Fitting a minibinder to a LysR family regulator

The surface this binder covers belongs to a LysR family transcriptional regulator from Gammaproteobacteria. It spans several helices, short strands and the loops between them, mixing hydrophobic side chains with serines and charged residues.

The target sequence is: MHWDDLRVFLAVAREGSISGGARRLNVQHSTVSRRLLQLEKDLGTRLLERKPSGYELTEAGEELKRSASRMELEFLDCEGALAGRTVSCVATCMSRPSTTWRRVS

The starting design, a minibinder of 74 residues, is: DFFNFYIYSWEEAKIYKKIFKEYIKKGILSREETIMMRNRLDVFALSAKSGEKQARLLDEFYNLIESYLEKLNQ

All structures and outcomes here are computed rather than measured, so real binding may differ.

At the start, the binder's second helix lays Asp42, Val43 and Leu46 against the target, while its third helix contributes Asp59, Tyr62 and Glu66. Each variant makes substitutions in the best binder so far, called the baseline, and is compared with it.

Is R38H predicted to be harmful or helpful?

Result: Harmful, apparently. Arg38, on the binder's second helix, only grazes the target's Ser17 and Ser19. Histidine makes a hydrogen bond to Ser19, but the binder's Asp42 loses its bond to the backbone of target Ile18. That loss may outweigh the new contacts here and elsewhere.

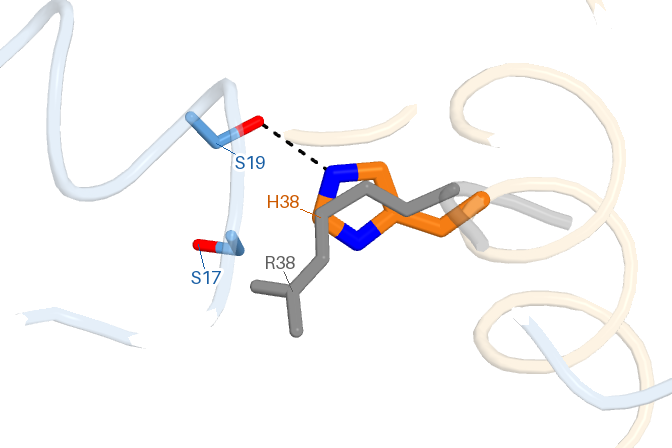
R38H beside target Ser17 and Ser19, with the old side chain in gray, the new one in orange and the target's residues in blue. Each close-up shows one of several predicted models, with close polar atoms joined by dashes; a bond that most other predictions lack is treated as absent in the text.

Which label fits the prediction for Y62R/E66S: beneficial, detrimental or neutral?

Result: Strongly detrimental. On the binder's third helix, Tyr62 rests against target His29 and Glu66 hydrogen bonds to target Ser19. With both replaced, the model cannot place the binder reliably. Losing the aromatic ring, the acidic group or both could be responsible.

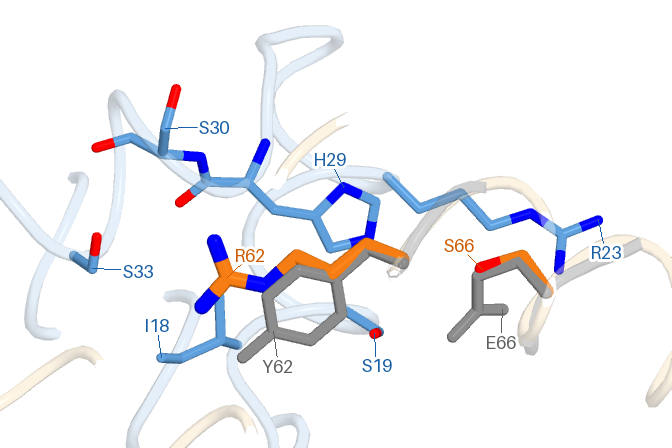
Y62R/E66S laid onto the earlier design's pose, near target Ile18, Ser19, Arg23 and His29.

Might the L46E/A55L variant be expected to bind more poorly?

Result: Yes, far poorer binding is expected. The binder's Leu46 sits in a hydrophobic patch formed by target Ile18, Leu36, Leu48 and Tyr55, and the variant has no dependable docked arrangement. Burying a charge there is probably costly, although enlarging Ala55, a third-helix residue that skims target Ser30, could also cause crowding.

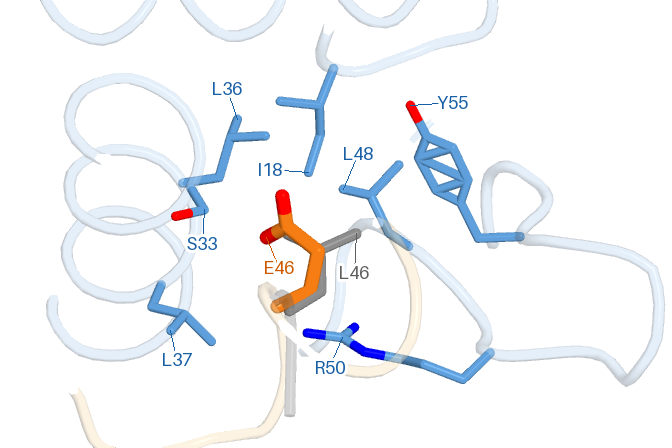
L46E laid onto the earlier design's pose, among target Ile18, Leu36, Leu48 and Tyr55.

In predicted binding, is N39F/L46V an improvement or a regression?

Result: A large regression. Phenylalanine cannot reproduce the side-chain hydrogen bonding of the binder's Asn39, which reaches from the second helix to the backbone of target Ser53. Valine may also be too short to fill the hydrophobic patch. The binder's placement becomes uncertain, and the two effects cannot be separated.

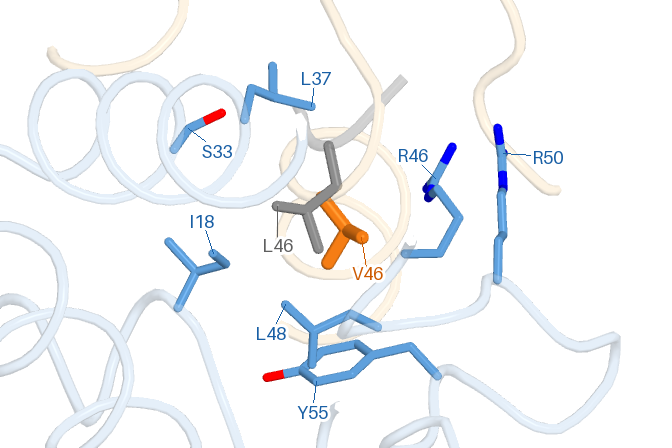
L46V with target residues including Ile18, Leu48, Arg50 and Tyr55.

Does G51S enhance modelled binding?

Result: Yes, it does. Position 51 lies in the loop between the binder's second and third helices, and neither residue there holds a contact with the target. Serine is less flexible than glycine and may steady the loop. The binder's Leu58 now meets target Ser30, though it also did so in the unsuccessful R38H. G51S joins the baseline.

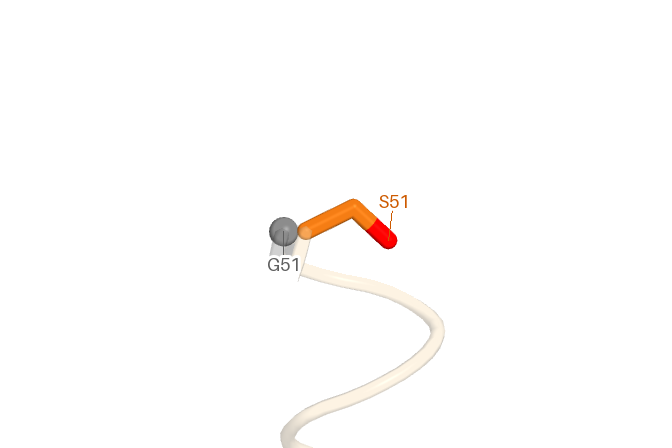
G51S on the binder, with no target residue close enough to be drawn.

What is the computed verdict on L46M/E66D: a help, a hindrance or neither?

Result: Neither, really. Methionine keeps the target's Ile18 and Leu48 as neighbors while trading Leu36 and Tyr55 for Ser33 and Leu37. Aspartate at binder position 66 retains the hydrogen bond to target Ser19 and adds one to His29, but gives up a salt bridge with Arg23. These conservative exchanges seem to balance out, and the baseline stays.

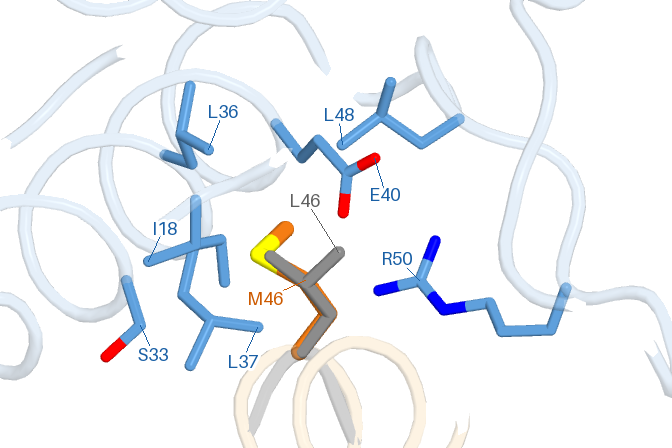
L46M among target Ile18, Ser33, Leu36, Leu37 and Leu48.

Does S50G look harmful or helpful in the model?

Result: Harmful, apparently. Neither serine nor glycine at this binder loop position makes a lasting contact with the target, so the contacts offer no explanation. Extra flexibility is a possible cause, which would fit the benefit of removing the glycine next door.

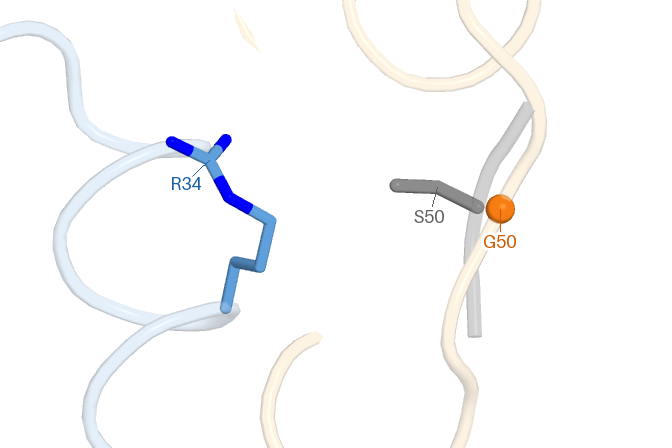
S50G near the target's Arg34.

Is R38Q/L46I predicted to be beneficial, detrimental or neutral?

Result: Beneficial. The binder's Gln38 hydrogen bonds to target Ser19, which arginine only brushed. Ile46 keeps the target's Ile18, Leu48 and Tyr55 as partners and leans on Arg50 instead of Leu36. Binder Ser47 and Glu66 gain hydrogen bonds to target Arg50 and His29, respectively, and binder Asn39 settles against target Ser53. A neutral amide and a differently branched hydrophobic side chain may seat the helix better, but neither can be credited alone. Both are carried forward.

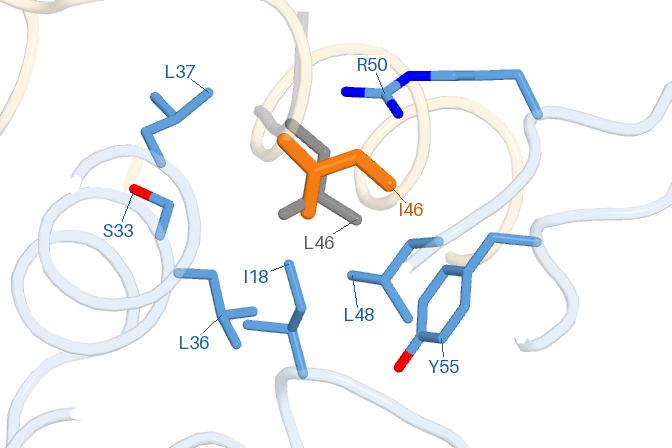
L46I surrounded by target Ile18, Leu36, Leu48, Arg50 and Tyr55.

Should we expect the S47T variant to bind more poorly?

Result: Yes, poorer binding is expected. Ser47, at the end of the binder's second helix, hydrogen bonds to target Arg50, whereas threonine merely rests against it. The binder's Ile46 also loses its packing and backbone hydrogen bond with that arginine. The added methyl group may disturb this corner more than new contacts with target Lys51 and Ser33 can repay.

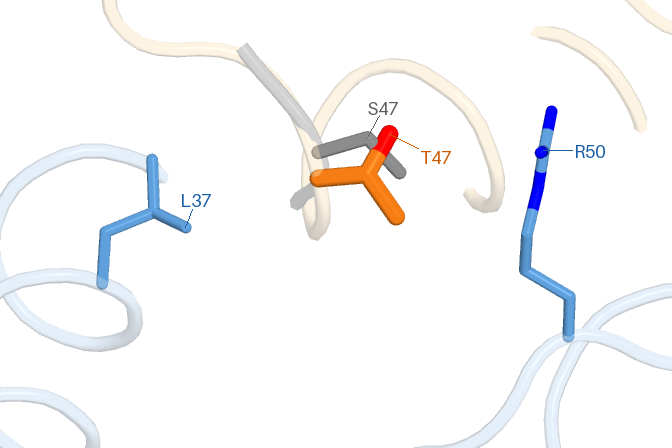
S47T beside target Leu37 and Arg50.

Is K49Y/S50R a modelled improvement or a regression over the baseline?

Result: A large regression. The binder's loop residue Lys49 lies near target Lys41, a pairing of like charges, while Ser50 has no regular partner. Tyrosine removes that charge, but arginine adds one next door, and no reliable complex emerges. The two bulky side chains may fit poorly here, though either could be the cause.

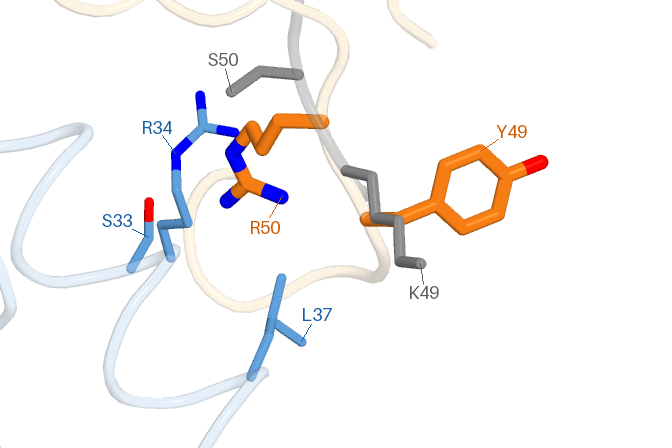
K49Y/S50R near target Ser33, Arg34 and Leu37.

Does A48S enhance predicted binding?

Result: No, it is essentially unaltered. Alanine and serine in this binder loop position both just graze target Leu37. Binder Asn39 loses its packing with target Ser53, and binder Ser47 its hydrogen bond to target Arg50, without an evident penalty. The baseline keeps alanine.

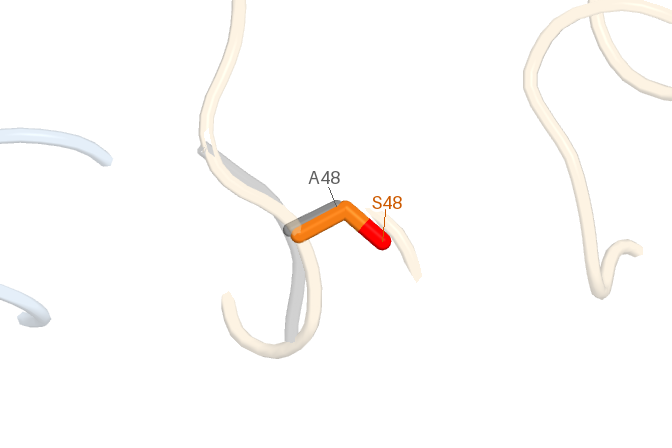
A48S on the binder, with no target residue near enough to appear.

By the model's verdict, is F44L a help, a hindrance or neither?

Result: A help. Position 44 is on the binder's second helix, and neither phenylalanine nor leucine steadily touches the target. The neighboring Ala45, however, gains a backbone hydrogen bond to target Ser33. The smaller side chain may let the helix settle differently, an indirect benefit. F44L enters the baseline.

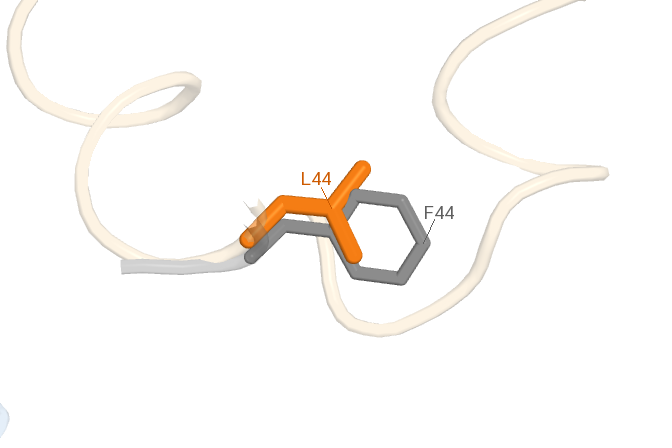
F44L on the binder, with no target residue within drawing range.

Is A48S/D59N expected to be harmful or helpful?

Result: Harmful, apparently. On the binder's third helix, Asn59 preserves aspartate's hydrogen bonds to target His29 and Ser30 but no longer packs against Ser30. Binder Ser48 still skims target Leu37, and binder Ile46 loses touch with target Ile18. Since A48S alone was neutral on an earlier baseline, suspicion falls on D59N or on the combination.

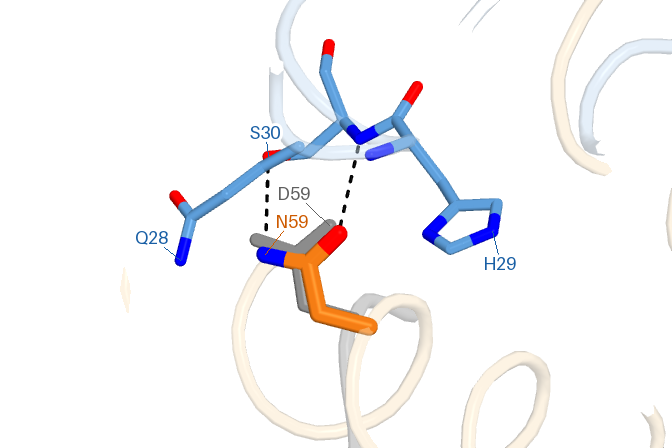
D59N beside target Gln28, His29 and Ser30.

On the baseline that now carries Leu44, is S47T computed to be beneficial, detrimental or neutral?

Result: Neutral. Threonine again exchanges the hydrogen bond to target Arg50 for packing, and binder Tyr6 loses contact with target Pro52. This time binder Ile46 loses nothing, which may explain the milder outcome and suggests that a substitution's cost depends on its surroundings. Serine stays.

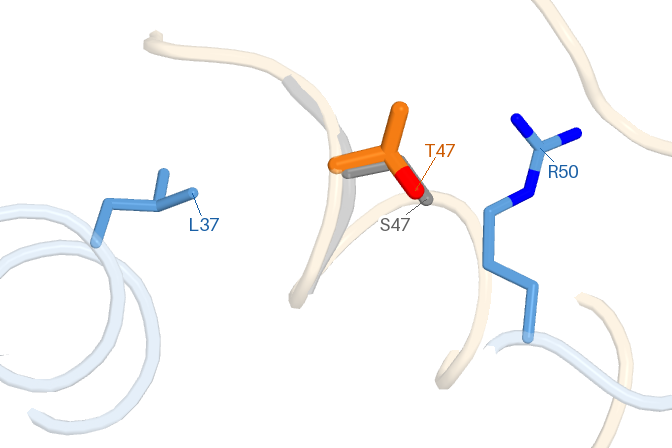
S47T with the target's Leu37 and Arg50.

Might A48S/K49P be expected to weaken binding?

Result: Yes, much weaker binding is predicted. The binder's loop gains contacts, with Ser48 against target Ser33 and Leu37 and Pro49 against target Ser30, and the like-charge pairing disappears. Yet binder Asp42 loses its hydrogen bond to target Ile18, Ile46 stops packing on that residue, and binder Asp59 stops packing on target Ser30. Proline restricts the backbone, so it may reshape the loop at the expense of both helices.

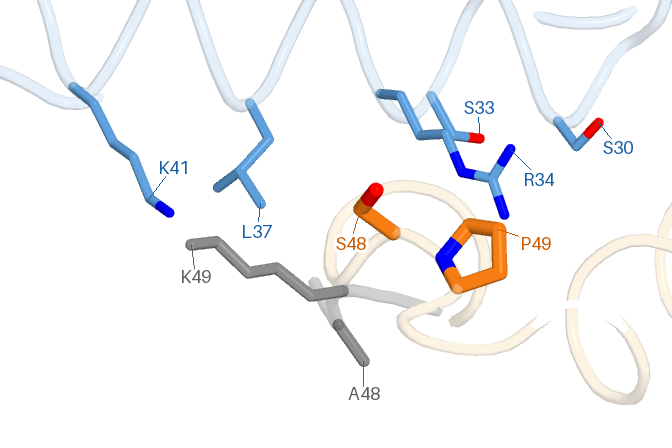
A48S/K49P near target Ser30, Ser33, Leu37 and Lys41.

For predicted binding, is Y8E an improvement or a regression?

Result: Neither; it performs on par. Tyr8, in a loop near the start of the binder, has no consistent target contact, and glutamate only brushes target Arg50. The opposite charges form no steady salt bridge, which may be why nothing is gained. The substitution is not kept.

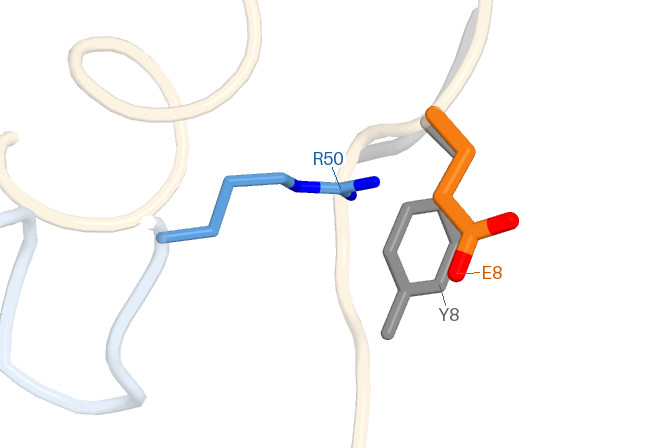
Y8E near the target's Arg50.

Does L58R enhance binding in the model?

Result: No, it sharply reduces predicted binding. Leu58, on the binder's third helix, lies against target Ser30, and with arginine there the model finds no convincing way to dock the binder. A long, charged side chain probably fits badly in this space, or it may upset the binder's own packing.

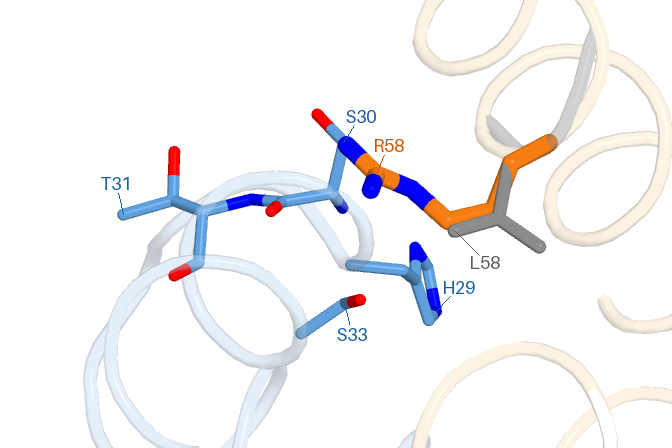
L58R laid onto the earlier design's pose, near target His29, Ser30, Thr31 and Ser33.

What is the predicted verdict on E66F: a help, a hindrance or neither?

Result: A major hindrance. The binder's Glu66 hydrogen bonds to target Ser19 and His29. Phenylalanine can make neither bond and leans on target Arg23 instead, while binder Arg40 loses its hydrogen bond to the backbone of target Pro52. Together with the tolerated aspartate and the failed pair containing serine, this suggests a preference for an acidic group.

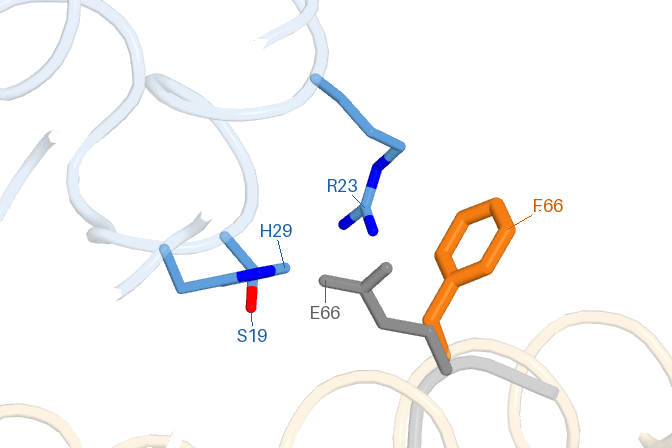
E66F among target Ser19, Arg23 and His29.

Is S50P/D59N harmful or helpful in the prediction?

Result: Neither, apparently. The binder's Pro50 packs against target Arg34 and makes a backbone hydrogen bond to it, while binder Lys49 leaves target Lys41 for Arg34 and Leu37. Binder Asn59 again loses packing on target Ser30, but adds a hydrogen bond to Gln28. Gains in the loop may offset a cost at position 59, though neither substitution is tested alone. The baseline is unchanged.

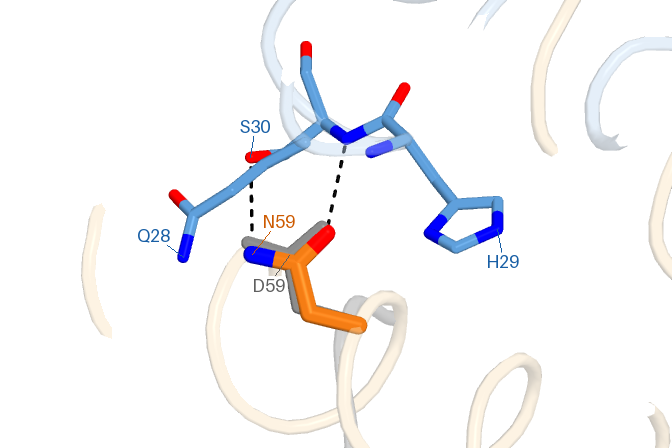
D59N with the target's Gln28, His29 and Ser30.

The best design overall carries R38Q/F44L/L46I/G51S. It is predicted to bind far better than the start, and its interface is modelled with confidence.

Its sequence is: DFFNFYIYSWEEAKIYKKIFKEYIKKGILSREETIMMQNRLDVLAISAKSSEKQARLLDEFYNLIESYLEKLNQ

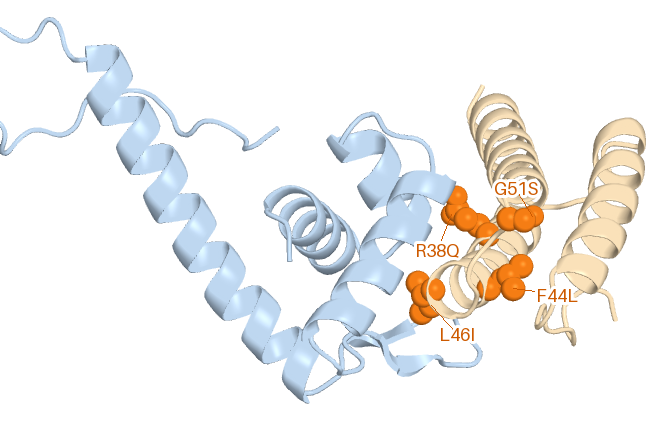
The whole final complex, with the target in pale blue, the binder in pale orange and the side chains that differ from the start as orange spheres.

So what does this target want? The predictions favor a sizeable hydrophobic side chain at binder position 46, facing target Ile18, Leu48 and Tyr55. Isoleucine appears in the best design, and leucine and methionine also fit, while glutamate and valine occur only in pairs that fare badly. Around that anchor, the second helix offers Val43 for packing and a rim of hydrogen bonds: Gln38 to target Ser19, Asp42 to the backbone of target Ile18, and Ser47 to target Arg50.

On the binder's third helix, the predictions favor Leu58 against target Ser30, Asp59 along target Gln28 to Ser30, the ring of Tyr62 against target Ile18 and His29, and an acidic residue at 66 to reach target Ser19 and His29. Away from direct contact, they favor leucine at binder position 44 and serine over glycine at 50 and 51.

They argue against histidine at binder position 38, arginine at 58 and phenylalanine at 66, and against the loop pairs K49Y/S50R and A48S/K49P. A new contact seems to be worth little here if it loosens the hold that the two helices already have.